# Interface edits in a minibinder against an archaeal DUF45 protein

The target was a DUF45 domain-containing protein from Archaea.

Target sequence: MSQSKSGPKDGFQEAEFQRTIVRLIAMERKPEEALDALCSHYRVERPALRIGLPRGEKKALGCYVHRERTIYISSEEYLFDPYVLIHEFYHHLRHVGGKHRGTERHARDFALSFLRNAQGTAASRSDVTC

Starting binder sequence: NDYSELSDEEILEIFENILQETYEYNKDKGLSKEEVFELFKKYQPKLAKELIKRAKKNKDFYKKQQKIIESLQ

Co-folded model of the target and the binder:
Amino acid sequence: MSQSKSGPKDGFQEAEFQRTIVRLIAMERKPEEALDALCSHYRVERPALRIGLPRGEKKALGCYVHRERTIYISSEEYLFDPYVLIHEFYHHLRHVGGKHRGTERHARDFALSFLRNAQGTAASRSDVTC
Amino acid sequence: NDYSELSDEEILEIFENILQETYEYNKDKGLSKEEVFELFKKYQPKLAKELIKRAKKNKDFYKKQQKIIESLQ
């Protein structure tokens, strides 16, 4: 397998993929298609997506129930929030993919990477203006 | 899994990304930067509420928020 085939695609294609996911969720309002694309990209099975919270859960914006392999989003308005949806997808990815480890901090960083990479240079410019 | 765990910088990063995508997605409508921000607030009401809350508490946050709106392109 040639190294040259992977080189020009890695960073650019990942950034374009992440931007596509954000657009699908926030602009096109197609969270099911966004999940399909995420699952294809990370090569994991598709979680279910439901509106509401599981019985006994009252306070979360969303949650992932691993035994059901289901993402619950508390209300329709959070369904189109890329941070919330991608955060919960990370918990699915950790559970079924076996490669990601960690905590809510890792889920936060995963979701932010999608949002930083699409237009992430603005925040970096603010930090770099030395 | 809520916004309260995010720093001001992280909230502004999310805001900037989604606001820019709102602008790009609606580019053919000839909206002003202020109209794009109003559309963003309609589509992302929970994030908008958080932005307003933080801007009321912190003038520097408000100024950074305004710079983001002004920098749309």

All structures and changes in binding described here were computed predictions, not measurements.

## The first helix and the N-terminal loop

The first candidate, E21Y/T22F, altered neighboring positions in the binder's first helix. E21 had formed salt bridges with the target's R19 and R23, and both E21 and T22 had rested against target M27. When the variant was set against the running best, then the starting design, its predicted binding was inferior. Y21 lay against target R19, V22, R23, M27 and A118, and F22 still met M27, but both salt bridges were gone, as was one between binder K46 and target E77. Aromatic bulk may have been a poor exchange for charge pairing, although neither edit was tested alone.

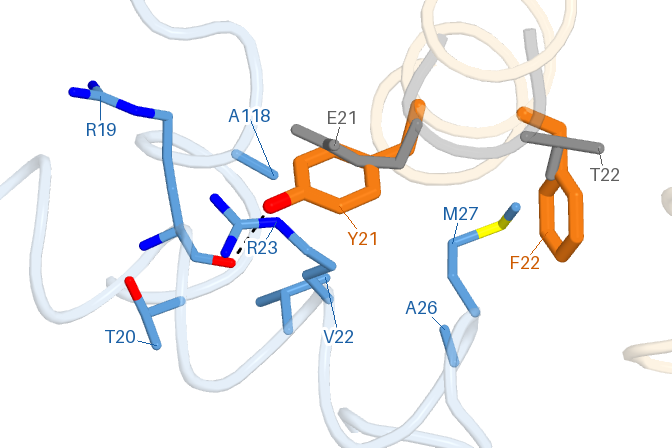
E21Y/T22F is shown near target R19, R23 and M27, with old side chains in gray, new ones in orange and target residues in blue. Dashes in these pictures mark polar contacts in a single prediction; the text counts only contacts that most of the models share.

N1L/L6K changed the binder's N-terminal loop. N1 had touched target H87 and hydrogen-bonded to E88 and the backbone of G62, while L6 had leaned on target Y83 and R108. Calculations indicated that the pair strongly disfavored complex formation. The binder could not be placed reliably on the target, so there were no new contacts from which to tell which edit had done the damage.

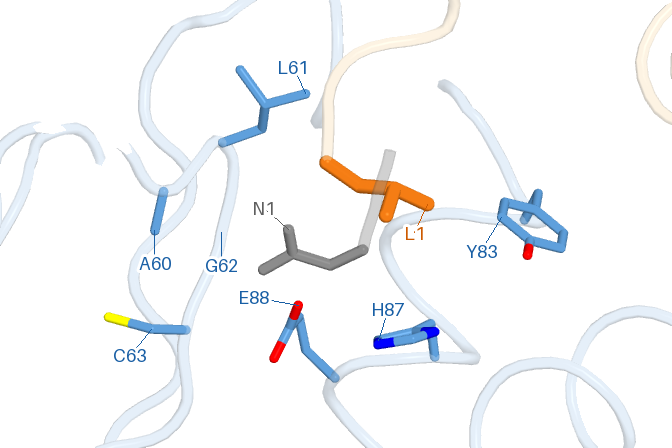
N1L is shown with target G62, H87 and E88.

E13D shortened a first-helix glutamate that had lain along target R116 and formed a salt bridge with it. With this edit in place, the binder was predicted to roughly match the running best, and the edit was not kept. D13 lost the salt bridge and only grazed target L115, which suggested that the pairing with R116 contributed little.

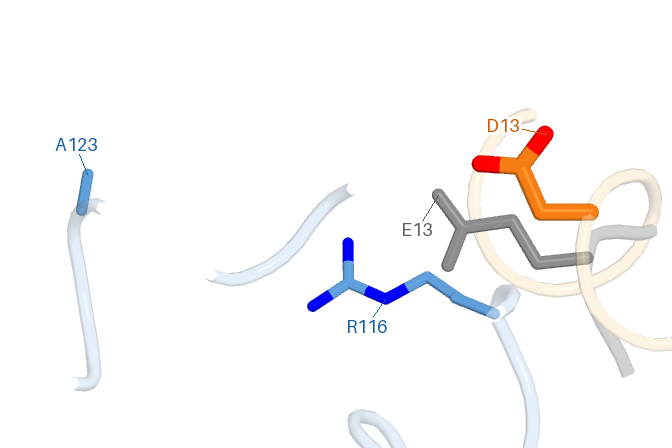
E13D is shown with target R116 and A123.

L6K was next made alone, putting a charged side chain where leucine had met target Y83 and R108. Compared with the running best, its computed binding was far inferior, and no dependable bound arrangement emerged. This edit was therefore sufficient for a loss like that seen with N1L/L6K. Lysine probably gave up nonpolar packing against Y83 while bringing a positive charge toward R108.

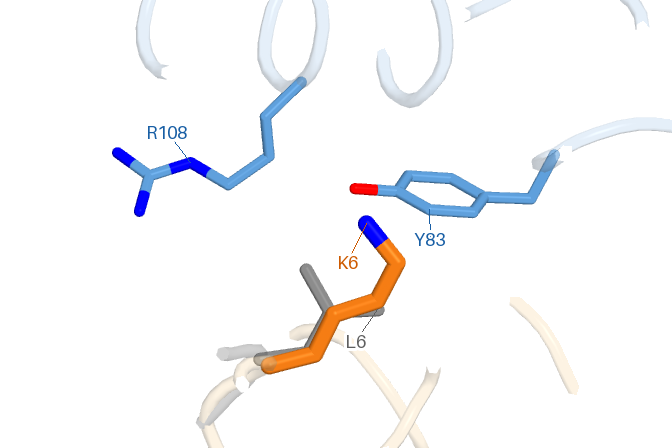
L6K is overlaid on the earlier design's pose, beside target Y83 and R108.

N1R/L6A/E21D reached both the loop and the helix. It replaced the asparagine bonded to target G62 and E88, the leucine against target Y83 and R108, and the glutamate paired with target R19 and R23. The combination was calculated to disfavor complex formation strongly, and the binder's position was again uncertain. Truncating L6 was a plausible cause, given the earlier sensitivity of that site, but the three effects could not be separated.

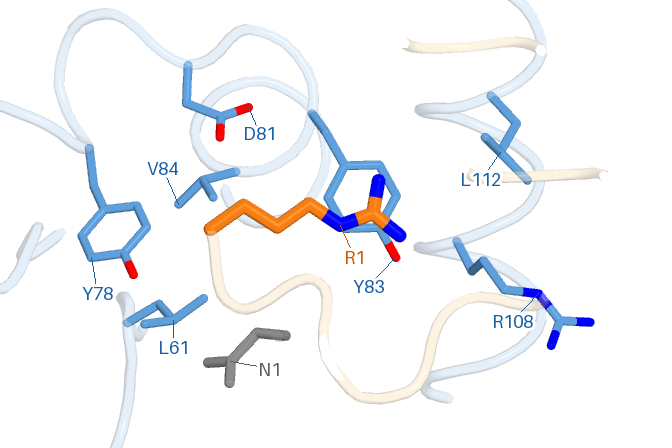
N1R is overlaid on the earlier design's pose, with target residues including L61, Y83 and V84.

In E10M/Y25F, two first-helix residues lost their polar groups. E10 had formed a salt bridge with target R108 and touched L112, while Y25 had lain over target M27 and E28. The modelled binder appeared about equal to the running best, and neither edit was retained. M10 made only glancing contact with L112, whereas F25 preserved the ring's packing. The salt bridge and the hydroxyl thus seemed dispensable here, although new contacts elsewhere, including binder P45 against target E77, could have masked a cost.

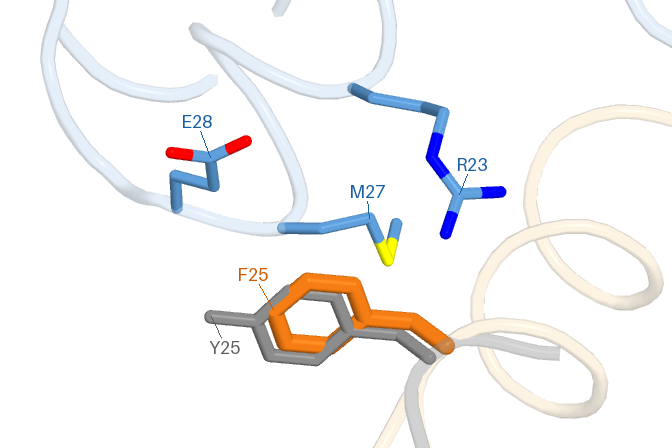
Y25F is shown with target R23, M27 and E28.

## The target surface around A26 and M27

Q44K altered the loop between the binder's second and third helices, where glutamine had hydrogen-bonded to the backbone of target F80. Set against the running best, the candidate was inferior in predicted binding. K44 lay against target A26 without that bond, and farther away binder L6 and I14 both lost contact with target Y83. A charged side chain may have been ill suited to the nonpolar surface at A26, disturbing how the rest of the binder was seated.

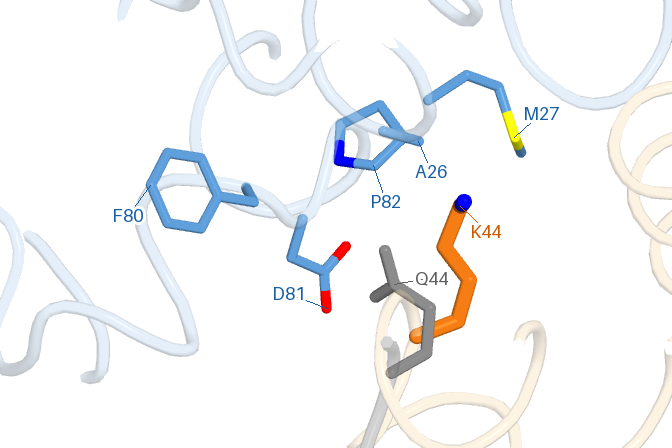
Q44K is shown with target A26, F80, D81 and P82.

E13D/Y25R again shortened the partner of target R116 and also replaced the ring that covered target M27 and E28. Calculations indicated that these edits strongly disfavored the complex, and they yielded no trustworthy placement of the binder. Because E13D alone had been about neutral, Y25R was the likelier cause. Phenylalanine had been tolerated at this position, so the site probably needed an aromatic face against M27, which arginine could not supply despite the acidic E28 nearby.

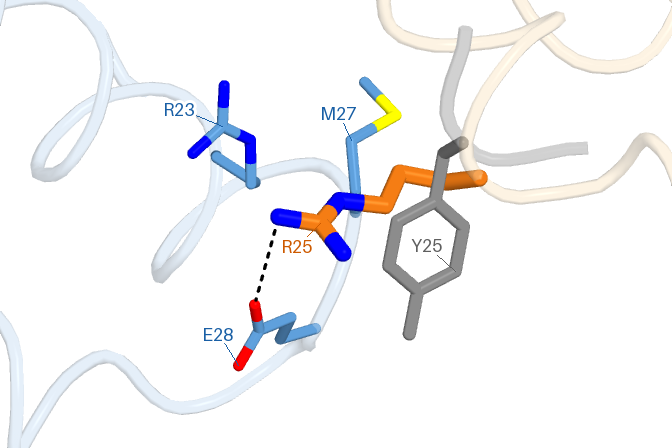
Y25R is shown with target R23, M27 and E28.

Y43K replaced a tyrosine in the binder's second helix that had only brushed target A26 and R29. With lysine in place, the binder was predicted to outbind the running best, and this candidate took over that role. A hydrogen bond formed between the backbone of K43 and target R29, although the two positive side chains were now close together. Removing the bulky ring may have let the backbone approach the target, a gain that apparently outweighed any repulsion.

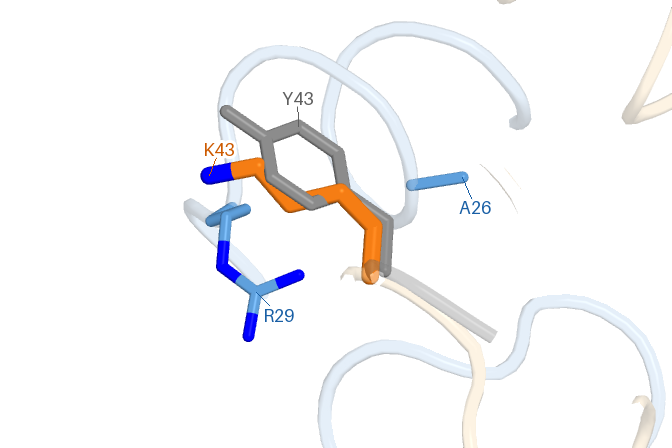
Y43K is shown with target A26 and R29.

## The N-terminal segment near target L61 and Y83

On the Y43K background, D2V replaced a loop aspartate that had touched target L61. Its predicted binding was essentially indistinguishable from that of the running best, and it was not carried forward. V2 reached target Y83 and V84 as well as L61, but binder N1 lost its contacts with target H87 and E88. The added nonpolar packing may simply have offset those losses, or these terminal contacts may have mattered little.

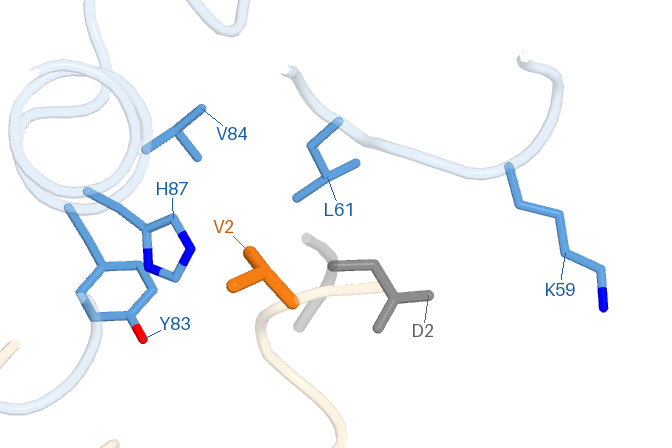
D2V is shown with target L61, Y83 and V84.

N1L/L6Q changed an asparagine that now shared a backbone hydrogen bond with target L61 and also met H87 and E88, together with the leucine against target Y83 and R108. The calculations showed complex formation to be strongly disfavored. L1 made backbone hydrogen bonds with target L61 and G62 and lay against Y83, V84 and H87, while Q6 touched and hydrogen-bonded to Y83 but no longer reached R108. These contacts did not readily explain so large a loss. Every candidate lacking L6 had fared far worse, however, which pointed to a need for a sizeable nonpolar side chain there.

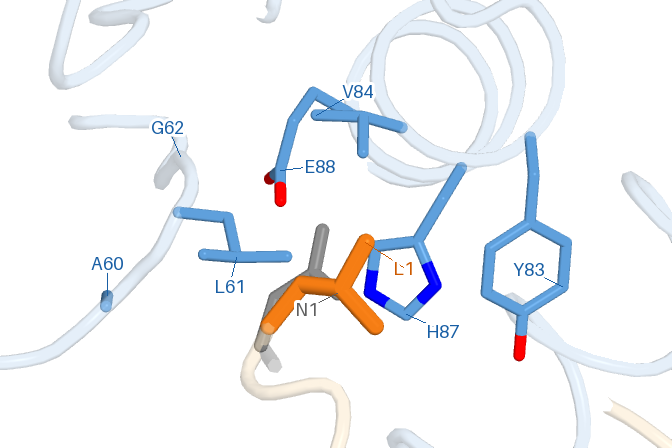
N1L is shown with target L61, G62, Y83, V84 and H87.

E9D shortened a first-helix residue that had made no persistent contact with the target. The resulting binder was expected to perform about as well as the running best, and the edit was set aside. D9 likewise found no stable partner, consistent with a conservative change outside the interface.

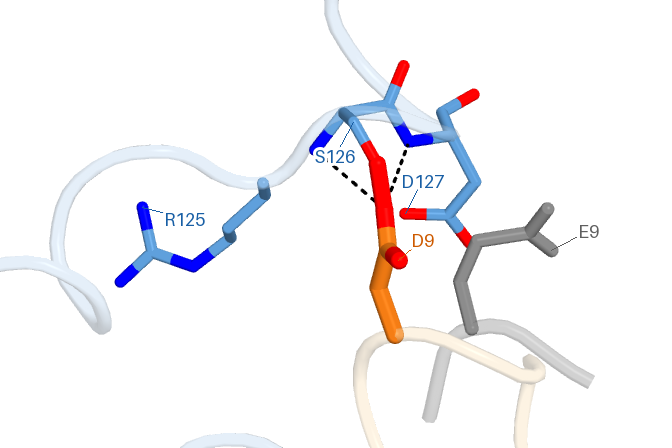
E9D is shown with target R125, S126 and D127.

D2E/E16K/E24H combined one loop edit with two in the first helix. D2 had rested on target L61, E16 had lacked a regular partner, and E24 had only skimmed target R19. Against the running best, the variant's computed binding was inferior. E2 hydrogen-bonded to the backbones of target L61 and G62 but came near the like charge of E88, while K16 grazed target A118 and H24 hydrogen-bonded to target Q119. Repulsion from E88 may have contributed, as may the lost packing of binder E21 against target R23, but no single edit could be blamed.

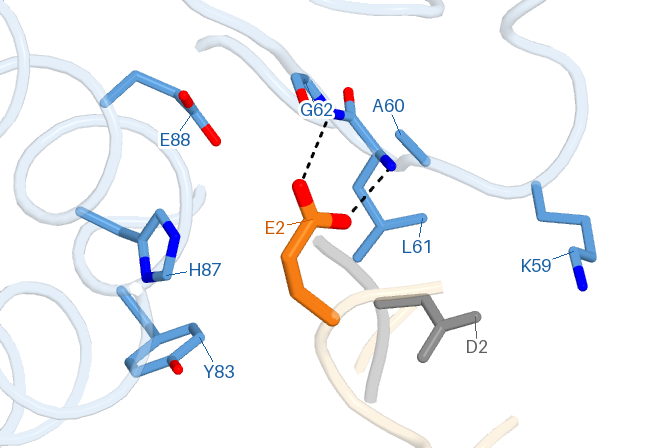
D2E is shown with target L61, G62 and E88.

## The patch around target D81 and the arginines R19 and R23

D2G/I14A/Q44L altered three separate sites. D2 had touched target L61, I14 in the first helix had nestled among target Y83, L112 and L115, and Q44 had bonded to the backbone of target F80. Calculations indicated that the combination favored complex formation, and it became the running best. G2 made only marginal contact with Y83 and A14 retained only L115, whereas L44 settled against target A26, D81 and P82. Binder Y25 and K43 also gained packing against target R23 and M27, respectively. Leucine plausibly suited the nonpolar A26 and P82 better than glutamine or lysine had, but the smaller residues at positions 2 and 14 might equally have eased the fit.

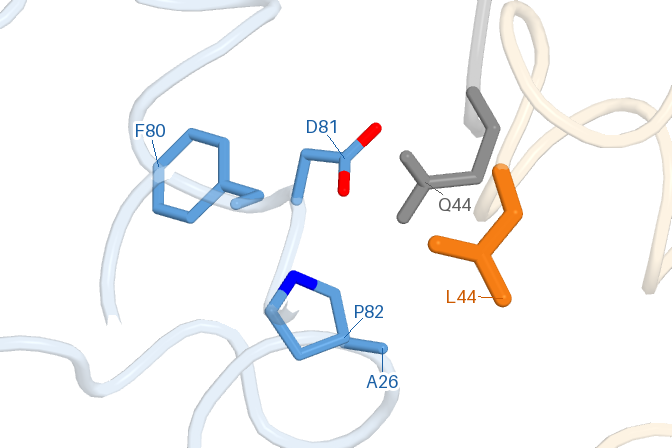
Q44L is shown with target A26, F80, D81 and P82.

Y3R replaced a tyrosine in the N-terminal loop that, in the new running best, hydrogen-bonded to target D81 and lay against D81, Y83 and L115. With arginine there, the binder was predicted to underperform the running best by a wide margin. R3 held no lasting contact with the target, and the binder shifted, bringing its K46 to target D81 and Y83. The ring had probably helped to fix the binder's position, a role that a flexible, charged side chain did not fill even with an aspartate available nearby.

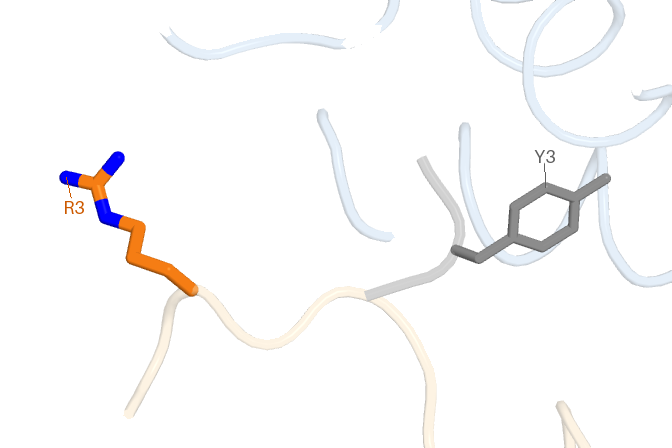
Y3R is shown with the old binder overlaid on the new pose and no target residue near enough to be drawn.

E21D/K46L paired edits in the first and third helices. By this stage E21 contacted only target R19, with which it formed a salt bridge, and K46 rested on target Y78. When the variant was set against the running best, its predicted binding was superior, and both edits were kept. D21 touched both R19 and R23, with its salt bridge now to R23, and L46 lay against target Y78 and D81. Binder Y25 gained a hydrogen bond to target E28, while K43 bonded to the backbone of target M27 and no longer crowded R29. The shorter acid may have fitted the arginines better, and leucine may have better suited the Y78 ring, but their contributions were not isolated.

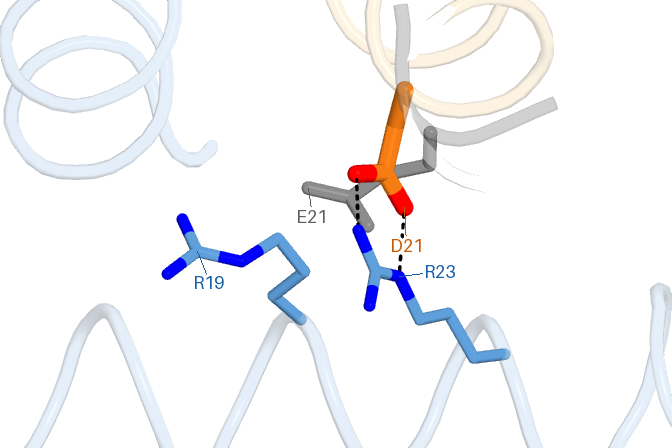
E21D is shown with target R19 and R23.

## The interface as a whole

The best design overall was D2G/I14A/E21D/Y43K/Q44L/K46L. It was predicted to bind far better than the starting design, and its interface was modelled with confidence.

Final binder sequence: NGYSELSDEEILEAFENILQDTYEYNKDKGLSKEEVFELFKKKLPLLAKELIKRAKKNKDFYKKQQKIIESLQ

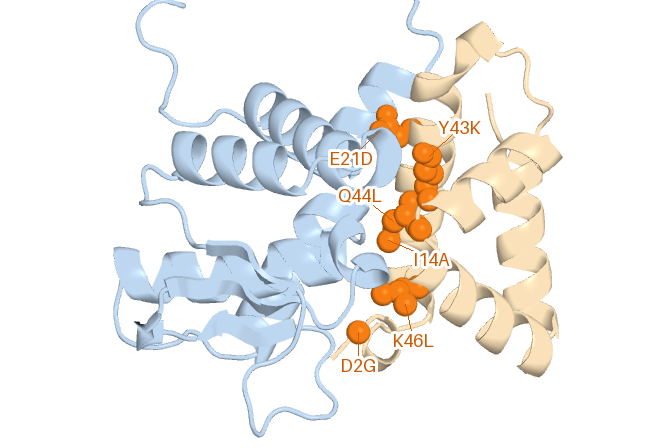
The whole final complex is shown with the target in pale blue, the binder in pale orange and the side chains that differ from the start as orange spheres.

The predictions favored a binder that held the target's Y83, L112 and L115 surface with a tyrosine at position 3 and a leucine at position 6, the two sites where single edits caused large losses. Along the first helix, they favored an acid at position 21 facing target R19 and R23, and an aromatic ring at position 25 over target M27, although this evidence came from combined edits. Lysine was preferred to tyrosine at position 43. Leucines at positions 44 and 46, against target A26, P82 and Y78, belonged to improved candidates, as did small residues at positions 2 and 14, but none was tested alone.

Binder positions 9, 10 and 13 tolerated the edits tried, even where a salt bridge was lost. The predictions argued against positive side chains at positions 3, 6 and 44, and probably also against arginine at 25, small or polar residues at 6, and paired aromatic rings at 21 and 22.